The target is a CENP-V/GFA domain-containing protein from Pseudomonadota.

Target sequence: MSILQASCHCGAVRFEVEEPEWVMDCNCSRCRLYGGLWAYYAQRDVKFASKPDTSIYMWGDRMLEFHTCRTCGCATHSTEVGTEDAERIAVNARLIRGLHPKRTRVVQKNNGNDGVFWTHTESPVLPSHDE

Starting nanobody, numbered sequentially along the chain: QVQLQESGGGLVQPGGSLRLSCAASGFRISFSLLGWVRQAPGEGREWVSAIHSILSLISYADSVKGRFTIARDNVKNTLYLLMDSLKSDDTAVYYCARGPAYKLTLTLDEVYWGQGTQVTVSS

Backbone model:
């Protein structure tokens, strides 16, 4: 396992994570609109270079803060909030440099959240992060 | 502080049943890769069952399939191992283990361990 670097397009939001063995291809009502692909961690295990300068969106049960880079608009991460023991963070795996399809599995989840949840037919090719 | 405390072990006759519990503190089991590992006297540790809470994936060692069931209670933050049709080969200390959510498998070098609970199956 190795530490991987991640960045939004403009470089303002940067972080490091352990190489994930899996990422979630989420097709809930928000994520399907931009192709959300998430790697999950405890918040202490994502090392941001500095405090992220992001806009926050919340919806549904408002248990998650969804972050987008204020400068370039990339979806960067979502953080669990609202309880003392909130510890979950999901990072946009498309920002992670160096993901390898043989080491990282794409998992598709149908959570049936509002009856419009789509099931992806194949595991997508892992995203390229900058050429 | 991550802590795992196993309980529920004991002496049972072959064919009997036990329920092991693992009370977790310092983290949420709903956000973890968790499992049970056992160690018989003089042997290495052997994985028994694992659950990936986020992915809702469950696996069992071949030697226990159909006899053991892993379960969890997110409200009590407790992992269980329901053991049925126990055999003398199941005699071991059973440990609860936790690995990082970004993994698919438990590995010994990246897990937290409890103190263990003894299960003895003999007539």
């Amino acid at each position: 396992m190795s530490i991987l670097q991640a960045s939004c397009h403009c470089g303002a939001v940067r972080f490091e994570v352990e190489e994930p063995e899996w990422v979630m291809d989420c097709n809930c009502s928000r994520c399907r609109l931009y192709g959300g692909l998430w790697a999950y961690y405890a918040q202490r295990d994502v090392k941001f270079a500095s405090k992220p300068d992001t806009s926050i969106y919340m919806w549904g049960d408002r248990m998650l803060e969804f972050h987008t880079c204020r400068t370039c608009g990339c979806a960067t991460h979502s953080t669990e909030v609202g309880t003392e023991d909130a510890e979950r963070i999901a990072v946009n795996a498309r920002l992670i440099r160096g993901l390898h399809p043989k080491r990282t599995r794409v998992v598709q989840k149908n959570n049936g959240n509002d009856g419009v949840f789509w099931t992806h037919t194949e595991s997508p090719v892992l995203p390229s992060h900058d050429e | 502080q991550v802590q795992l405390q196993e309980s529920g072990g004991g002496l049972v006759q072959p064919g009997g049943s036990l329920r092991l519990s693992c009370a977790a503190s310092g983290f949420r089991i709903s956000f973890s890769l968790l499992g049970w590992v056992r160690q018989a006297p003089g042997e290495g540790r052997e994985w028994v069952s694992a659950i990936h809470s986020i992915l809702s994936l469950i696996s069992y060692a071949d030697s226990v399939k159909g006899r053991f069931t892993i379960a969890r209670d997110n409200v009590k933050n407790t992992l269980y191992l329901l053991m049925d049709s126990l055999k003398s080969d199941d005699t071991a200390v059973y440990y609860c283990a936790r690995g990082p959510a970004y993994k698919l498998t438990l590995t010994l070098d990246e897990v937290y361990w409890g103190q263990g609970t003894q299960v003895t199956v003999s007539s």

All structures and effects on binding described here are computed estimates, and none has been tested by experiment.

## Variant 1: S30G + Y102H

The nanobody loses the Ser30 side chain in CDR1 and takes histidine for Tyr102 in CDR3. Their original contacts are unknown, because the starting design cannot be placed reliably on the target.

The prediction is about level, and neither edit is kept. Gly30 finds no steady partner. His102 lies against target Glu18, Pro20 and Tyr41, hydrogen-bonds to Glu18 and pairs backbones with Glu21, yet these contacts bring no clear gain.

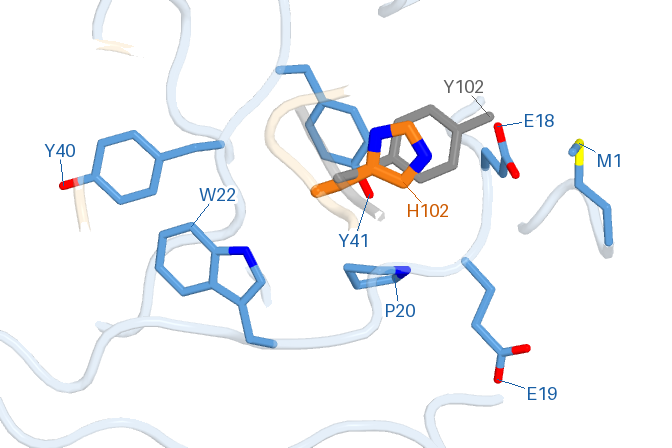
Y102H near target Glu18, Pro20 and Tyr41, with the old side chain gray, the new one orange and target residues blue. The close-ups each come from a single predicted structure, whose polar contacts are dashed; the text counts only contacts that most of the models share.

## Variant 2: H52F + L55K + Y102A

His52 and Leu55 in CDR2 change along with Tyr102, again with no known contacts. This variant comes out behind the start and is dropped. It has no reliable placement either, so contacts cannot explain the decline.

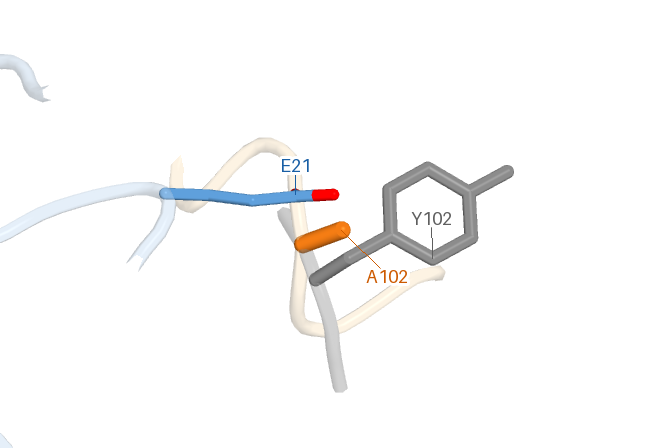
Y102A near target Glu21, with the old binder laid onto the new pose.

## Variant 3: R28S + L55F + K103F

Two positive charges go, Arg28 in CDR1 and Lys103 in CDR3, and Leu55 becomes aromatic. By the model, the variant is less likely to bind, so the start remains the working design. The binding geometry is still uncertain, though losing positive charge may be costly against an acidic target surface.

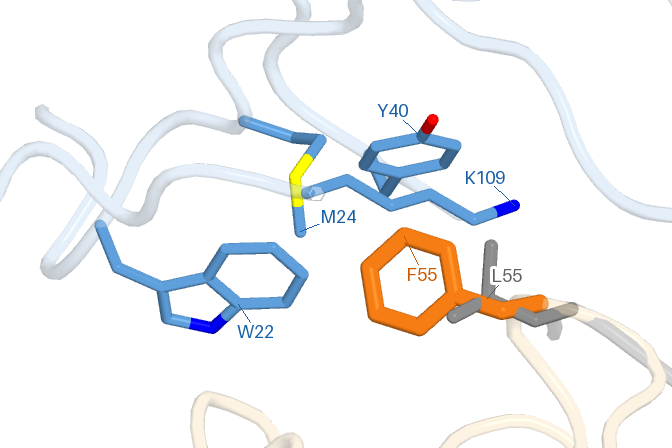
L55F near target Trp22, Met24 and Tyr40, with the old binder laid onto the new pose.

## Variant 4: A101P + Y102H

Histidine returns at position 102, now beside a proline replacing Ala101 in CDR3. The pair comes out ahead in the prediction and becomes the working design.

Pro101 rests against target Tyr40 and Tyr41 and makes a backbone hydrogen bond to Trp22. His102 repeats its variant 1 contacts and adds backbone pairing with target Tyr40. Proline may stiffen the loop in a suitable shape, although it is not tested alone.

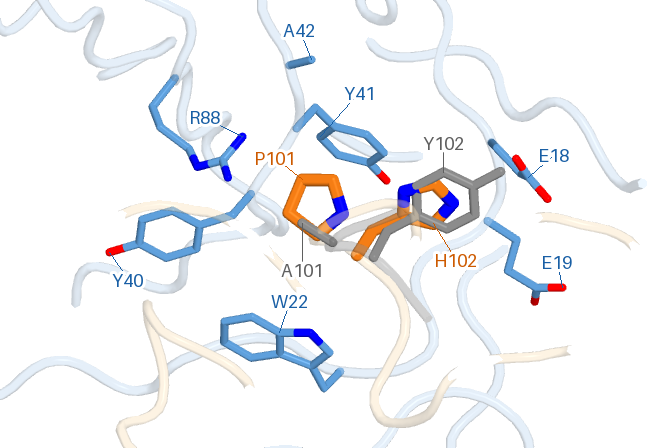
A101P + Y102H among target Glu18, Trp22, Tyr40 and Tyr41.

## Variant 5: G26Y + I54D + P101L

Gly26 in CDR1 grazes target Glu87, Ile54 in CDR2 lies against Trp22 and Tyr40, and Pro101 sits on Tyr40 and Tyr41. With all three replaced, the model rates binding as more likely, and the edits are carried forward.

The nanobody shifts on the target. Leu101 keeps the proline's contacts and also reaches target Arg88, so a rigid ring seems unnecessary. Tyr26 meets target Glu84 and makes a backbone hydrogen bond to Asp85, while Asp54 only brushes Val107. Elsewhere in the binder, Phe27 gains contact with Glu87, Arg28 moves its salt bridge from Glu80 to Asp85, and Arg98 escapes the like charge of target Arg44. The gain cannot be assigned to one edit.

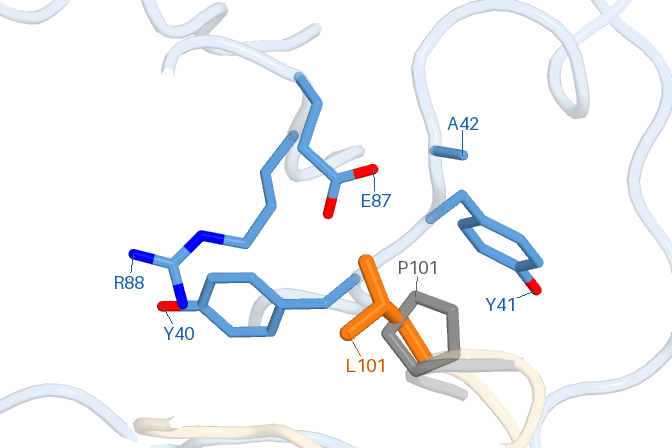
P101L beside target Tyr40, Tyr41 and Arg88.

## Variant 6: R98Y + L101E + L104V

In CDR3, Arg98 forms a salt bridge with target Glu87, Leu101 covers the two target tyrosines, and Leu104 lies along Glu21 and Trp22. Replacing them puts the variant far behind in the prediction, and it is discarded. No dependable complex emerges. Plausible costs are the lost salt bridge and a carboxylate pressed against aromatic rings.

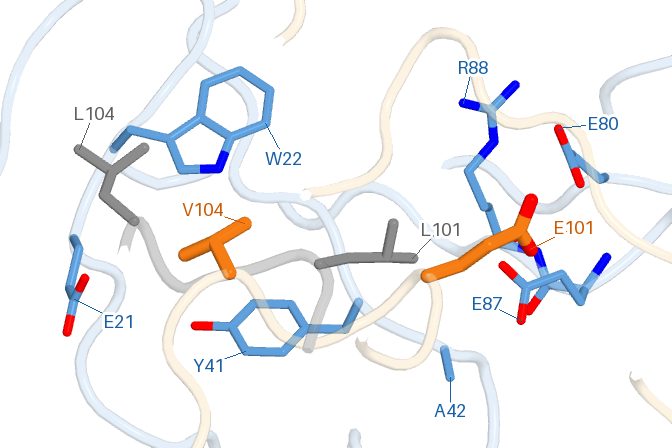
L101E + L104V near target Glu21, Trp22 and Tyr41, overlaid on the earlier design's pose.

## Variant 7: R98F + H102Y

Phenylalanine replaces the salt-bridging Arg98, and tyrosine replaces His102, which hydrogen-bonds to target Glu18. Modeled binding becomes far less likely, and the working design stands. The variant's placement is uncertain. Because histidine and tyrosine fare similarly in variant 1, suspicion falls mainly on the loss of arginine.

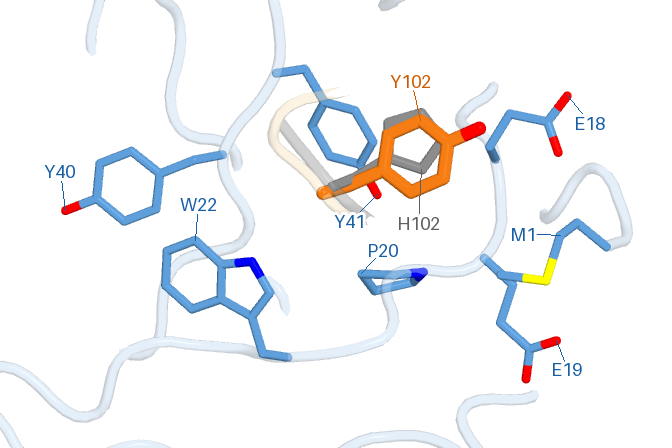
H102Y beside target Glu18, Pro20 and Tyr41.

## Variant 8: F27L + R28L + L57R

Phe27 contacts target Glu87, Arg28 pairs with Asp85, and Leu57 in CDR2 just reaches Arg105. The edited nanobody falls far behind in the prediction and is set aside. It has no well-defined position on the target. Removing a salt bridge while bringing a positive charge toward target Arg105 may account for this.

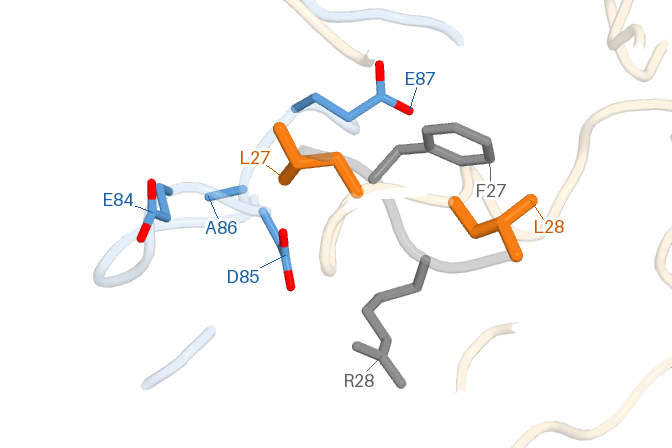
F27L + R28L near target Asp85 and Glu87, overlaid on the earlier design's pose.

## Variant 9: R98N + L104I + T105I

Arg98 changes together with Leu104 and Thr105, which both make backbone hydrogen bonds to target Glu21. The result is far less likely to bind, by the model, and is not kept. New contacts cannot be trusted, but asparagine cannot form the salt bridge, and the isoleucines may crowd the loop's backbone.

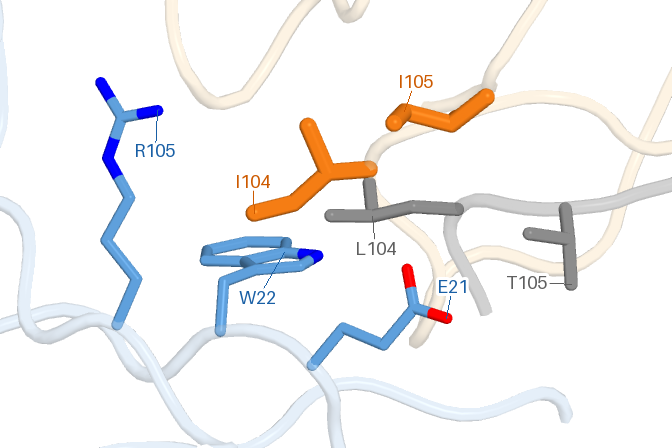
L104I + T105I near target Glu21, Trp22 and Arg105.

## Variant 10: H52F + K103L

His52 rests on target Trp22, while Lys103 touches Glu21 and forms a salt bridge with Glu18. Making both nonpolar leaves the variant far behind in the prediction, so neither edit stays. The model finds no convincing arrangement, perhaps because leucine is a poor partner for two glutamates.

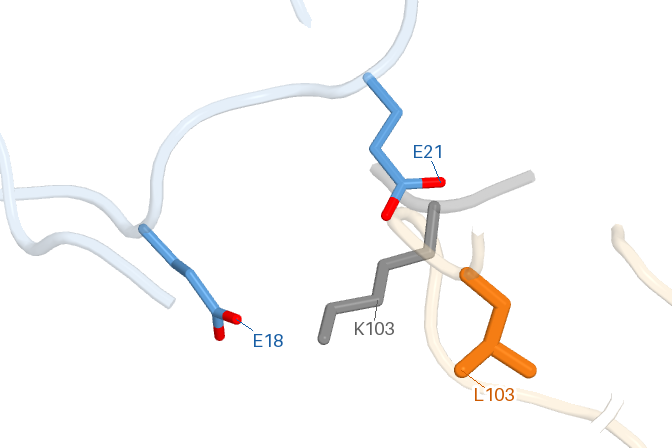
K103L near target Glu18 and Glu21, overlaid on the earlier design's pose.

## Variant 11: F27Y + F31D + R98H

Phe27 and Arg98 both engage target Glu87, and Phe31 in CDR1 lies against Met24, Arg88 and Lys109. The predicted chance of binding drops sharply, and the edits are dropped. Without a trustworthy complex the cause is open: aspartate lacks the ring's broad surface, and mostly neutral histidine is a weak substitute for arginine.

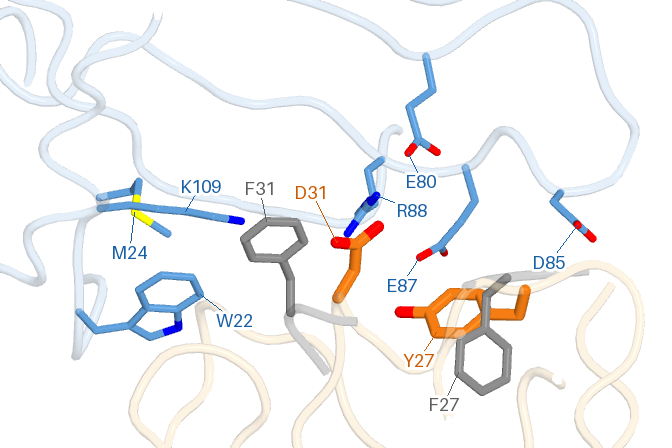
F27Y + F31D near target Met24, Glu87 and Arg88, overlaid on the earlier design's pose.

## Variant 12: Y26R + F27N + H52R

Three rings are replaced: Tyr26 at target Glu84 and Asp85, Phe27 at Glu87, and His52 at Trp22. The prediction places this variant far behind the working design, which is retained. Its contacts are unresolved, but added positive charge apparently does not make up for the lost rings.

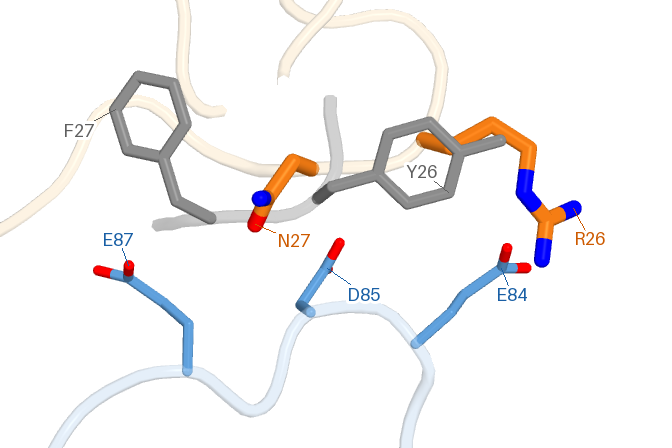
Y26R + F27N near target Glu84, Asp85 and Glu87, overlaid on the earlier design's pose.

## Variant 13: S30Q + L104H

Ser30 makes a backbone hydrogen bond to target Arg88, and Leu104 fits against Glu21 and Trp22. By the model, their replacement makes binding far less likely, and both residues stay as they were. The variant cannot be positioned with confidence. Glutamine may be too large here, or histidine too polar for the leucine's place.

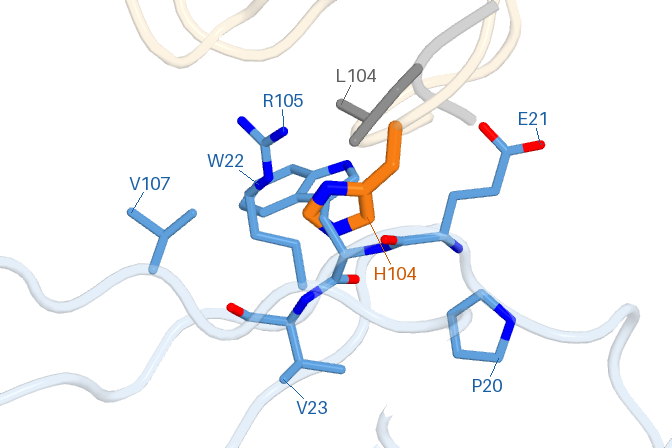
L104H near target Glu21, Trp22 and Arg105, overlaid on the earlier design's pose.

## Variant 14: D54I + L55I + H102Y

Asp54 scarcely reaches target Val107, Leu55 lies on Trp22 and Val107, and His102 hydrogen-bonds to Glu18. This combination comes out far ahead in the prediction and becomes the working design.

Ile54 regains target Trp22 and Tyr40, and Ile55 keeps the leucine's partners. Tyr102 occupies the histidine's site without the hydrogen bonds to target Glu18 and Tyr40. Binder His52 and Lys103 gain hydrogen bonds to Trp22, the latter a backbone bond, while CDR1 loses some contact with Asp85 and Glu87. Better nonpolar cover around Trp22 is a likely reason for the gain, though no edit is isolated.

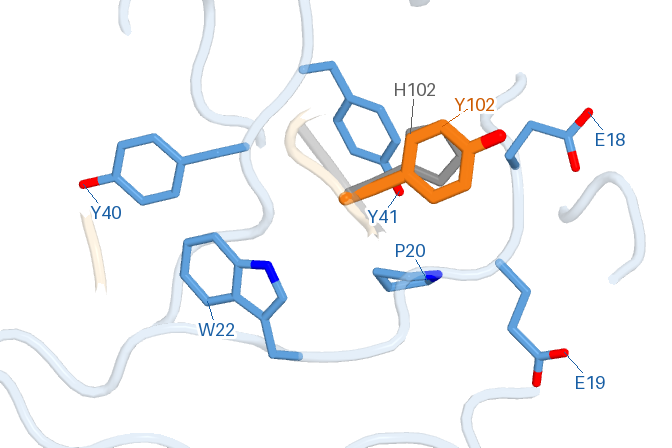
H102Y among target Glu18, Pro20, Tyr40 and Tyr41.

## Variant 15: Y26G + Y102H

Tyr26 now only skims target Asp85, while Tyr102 rests on Glu18, Pro20 and Tyr41. The variant is about as likely to bind, by the model, and is not adopted. Gly26 remains peripheral, and His102 restores the hydrogen bond to Glu18. Unless the edits offset each other, neither that bond nor the ring at position 26 seems to matter much.

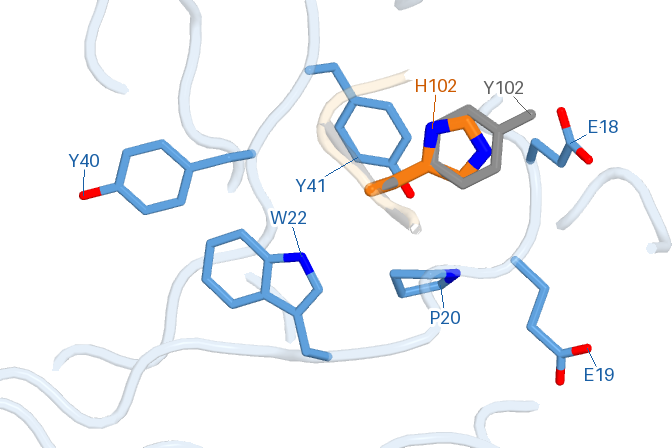
Y102H beside target Glu18, Pro20 and Tyr41.

## What the target wants from a binder

The best design is variant 14, which differs from the start by G26Y + L55I + A101L. It is predicted to be far more likely to bind, with moderate confidence in the modeled interface.

Final sequence: QVQLQESGGGLVQPGGSLRLSCAASYFRISFSLLGWVRQAPGEGREWVSAIHSIISLISYADSVKGRFTIARDNVKNTLYLLMDSLKSDDTAVYYCARGPLYKLTLTLDEVYWGQGTQVTVSS

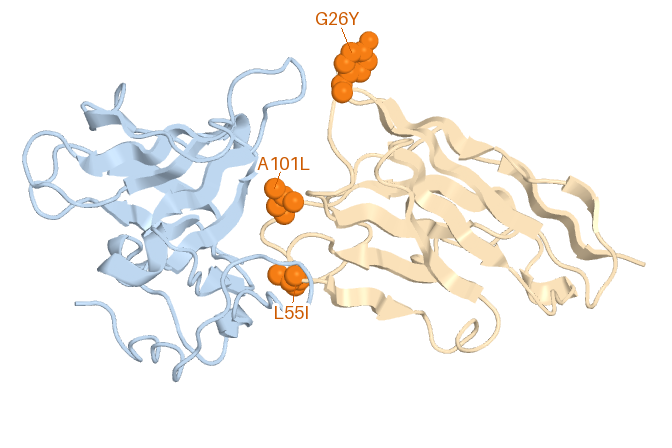
The final complex, with the target pale blue, the binder pale orange and side chains that differ from the start as orange spheres.

The predictions favor a CDR3 that makes backbone hydrogen bonds with target Glu21 and Trp22, flanked by nonpolar side chains. Binder Leu101 covers Tyr40 and Tyr41, Leu104 lies against Trp22, and either tyrosine or histidine serves at position 102. In CDR2, they favor His52, Ile54 and Ile55 gathered around target Trp22. In CDR1, Phe31 contacts target Arg88, whereas position 26 appears tolerant.

They also favor binder Arg98 opposite Glu87, despite the nearby target Arg44, and Lys103 beside Glu21. Every variant that replaces Arg98, Lys103, His52 or Leu104 falls behind, as do those with an acidic residue at binder position 31 or 101. These are the changes to avoid, with the caution that each is seen only alongside other edits.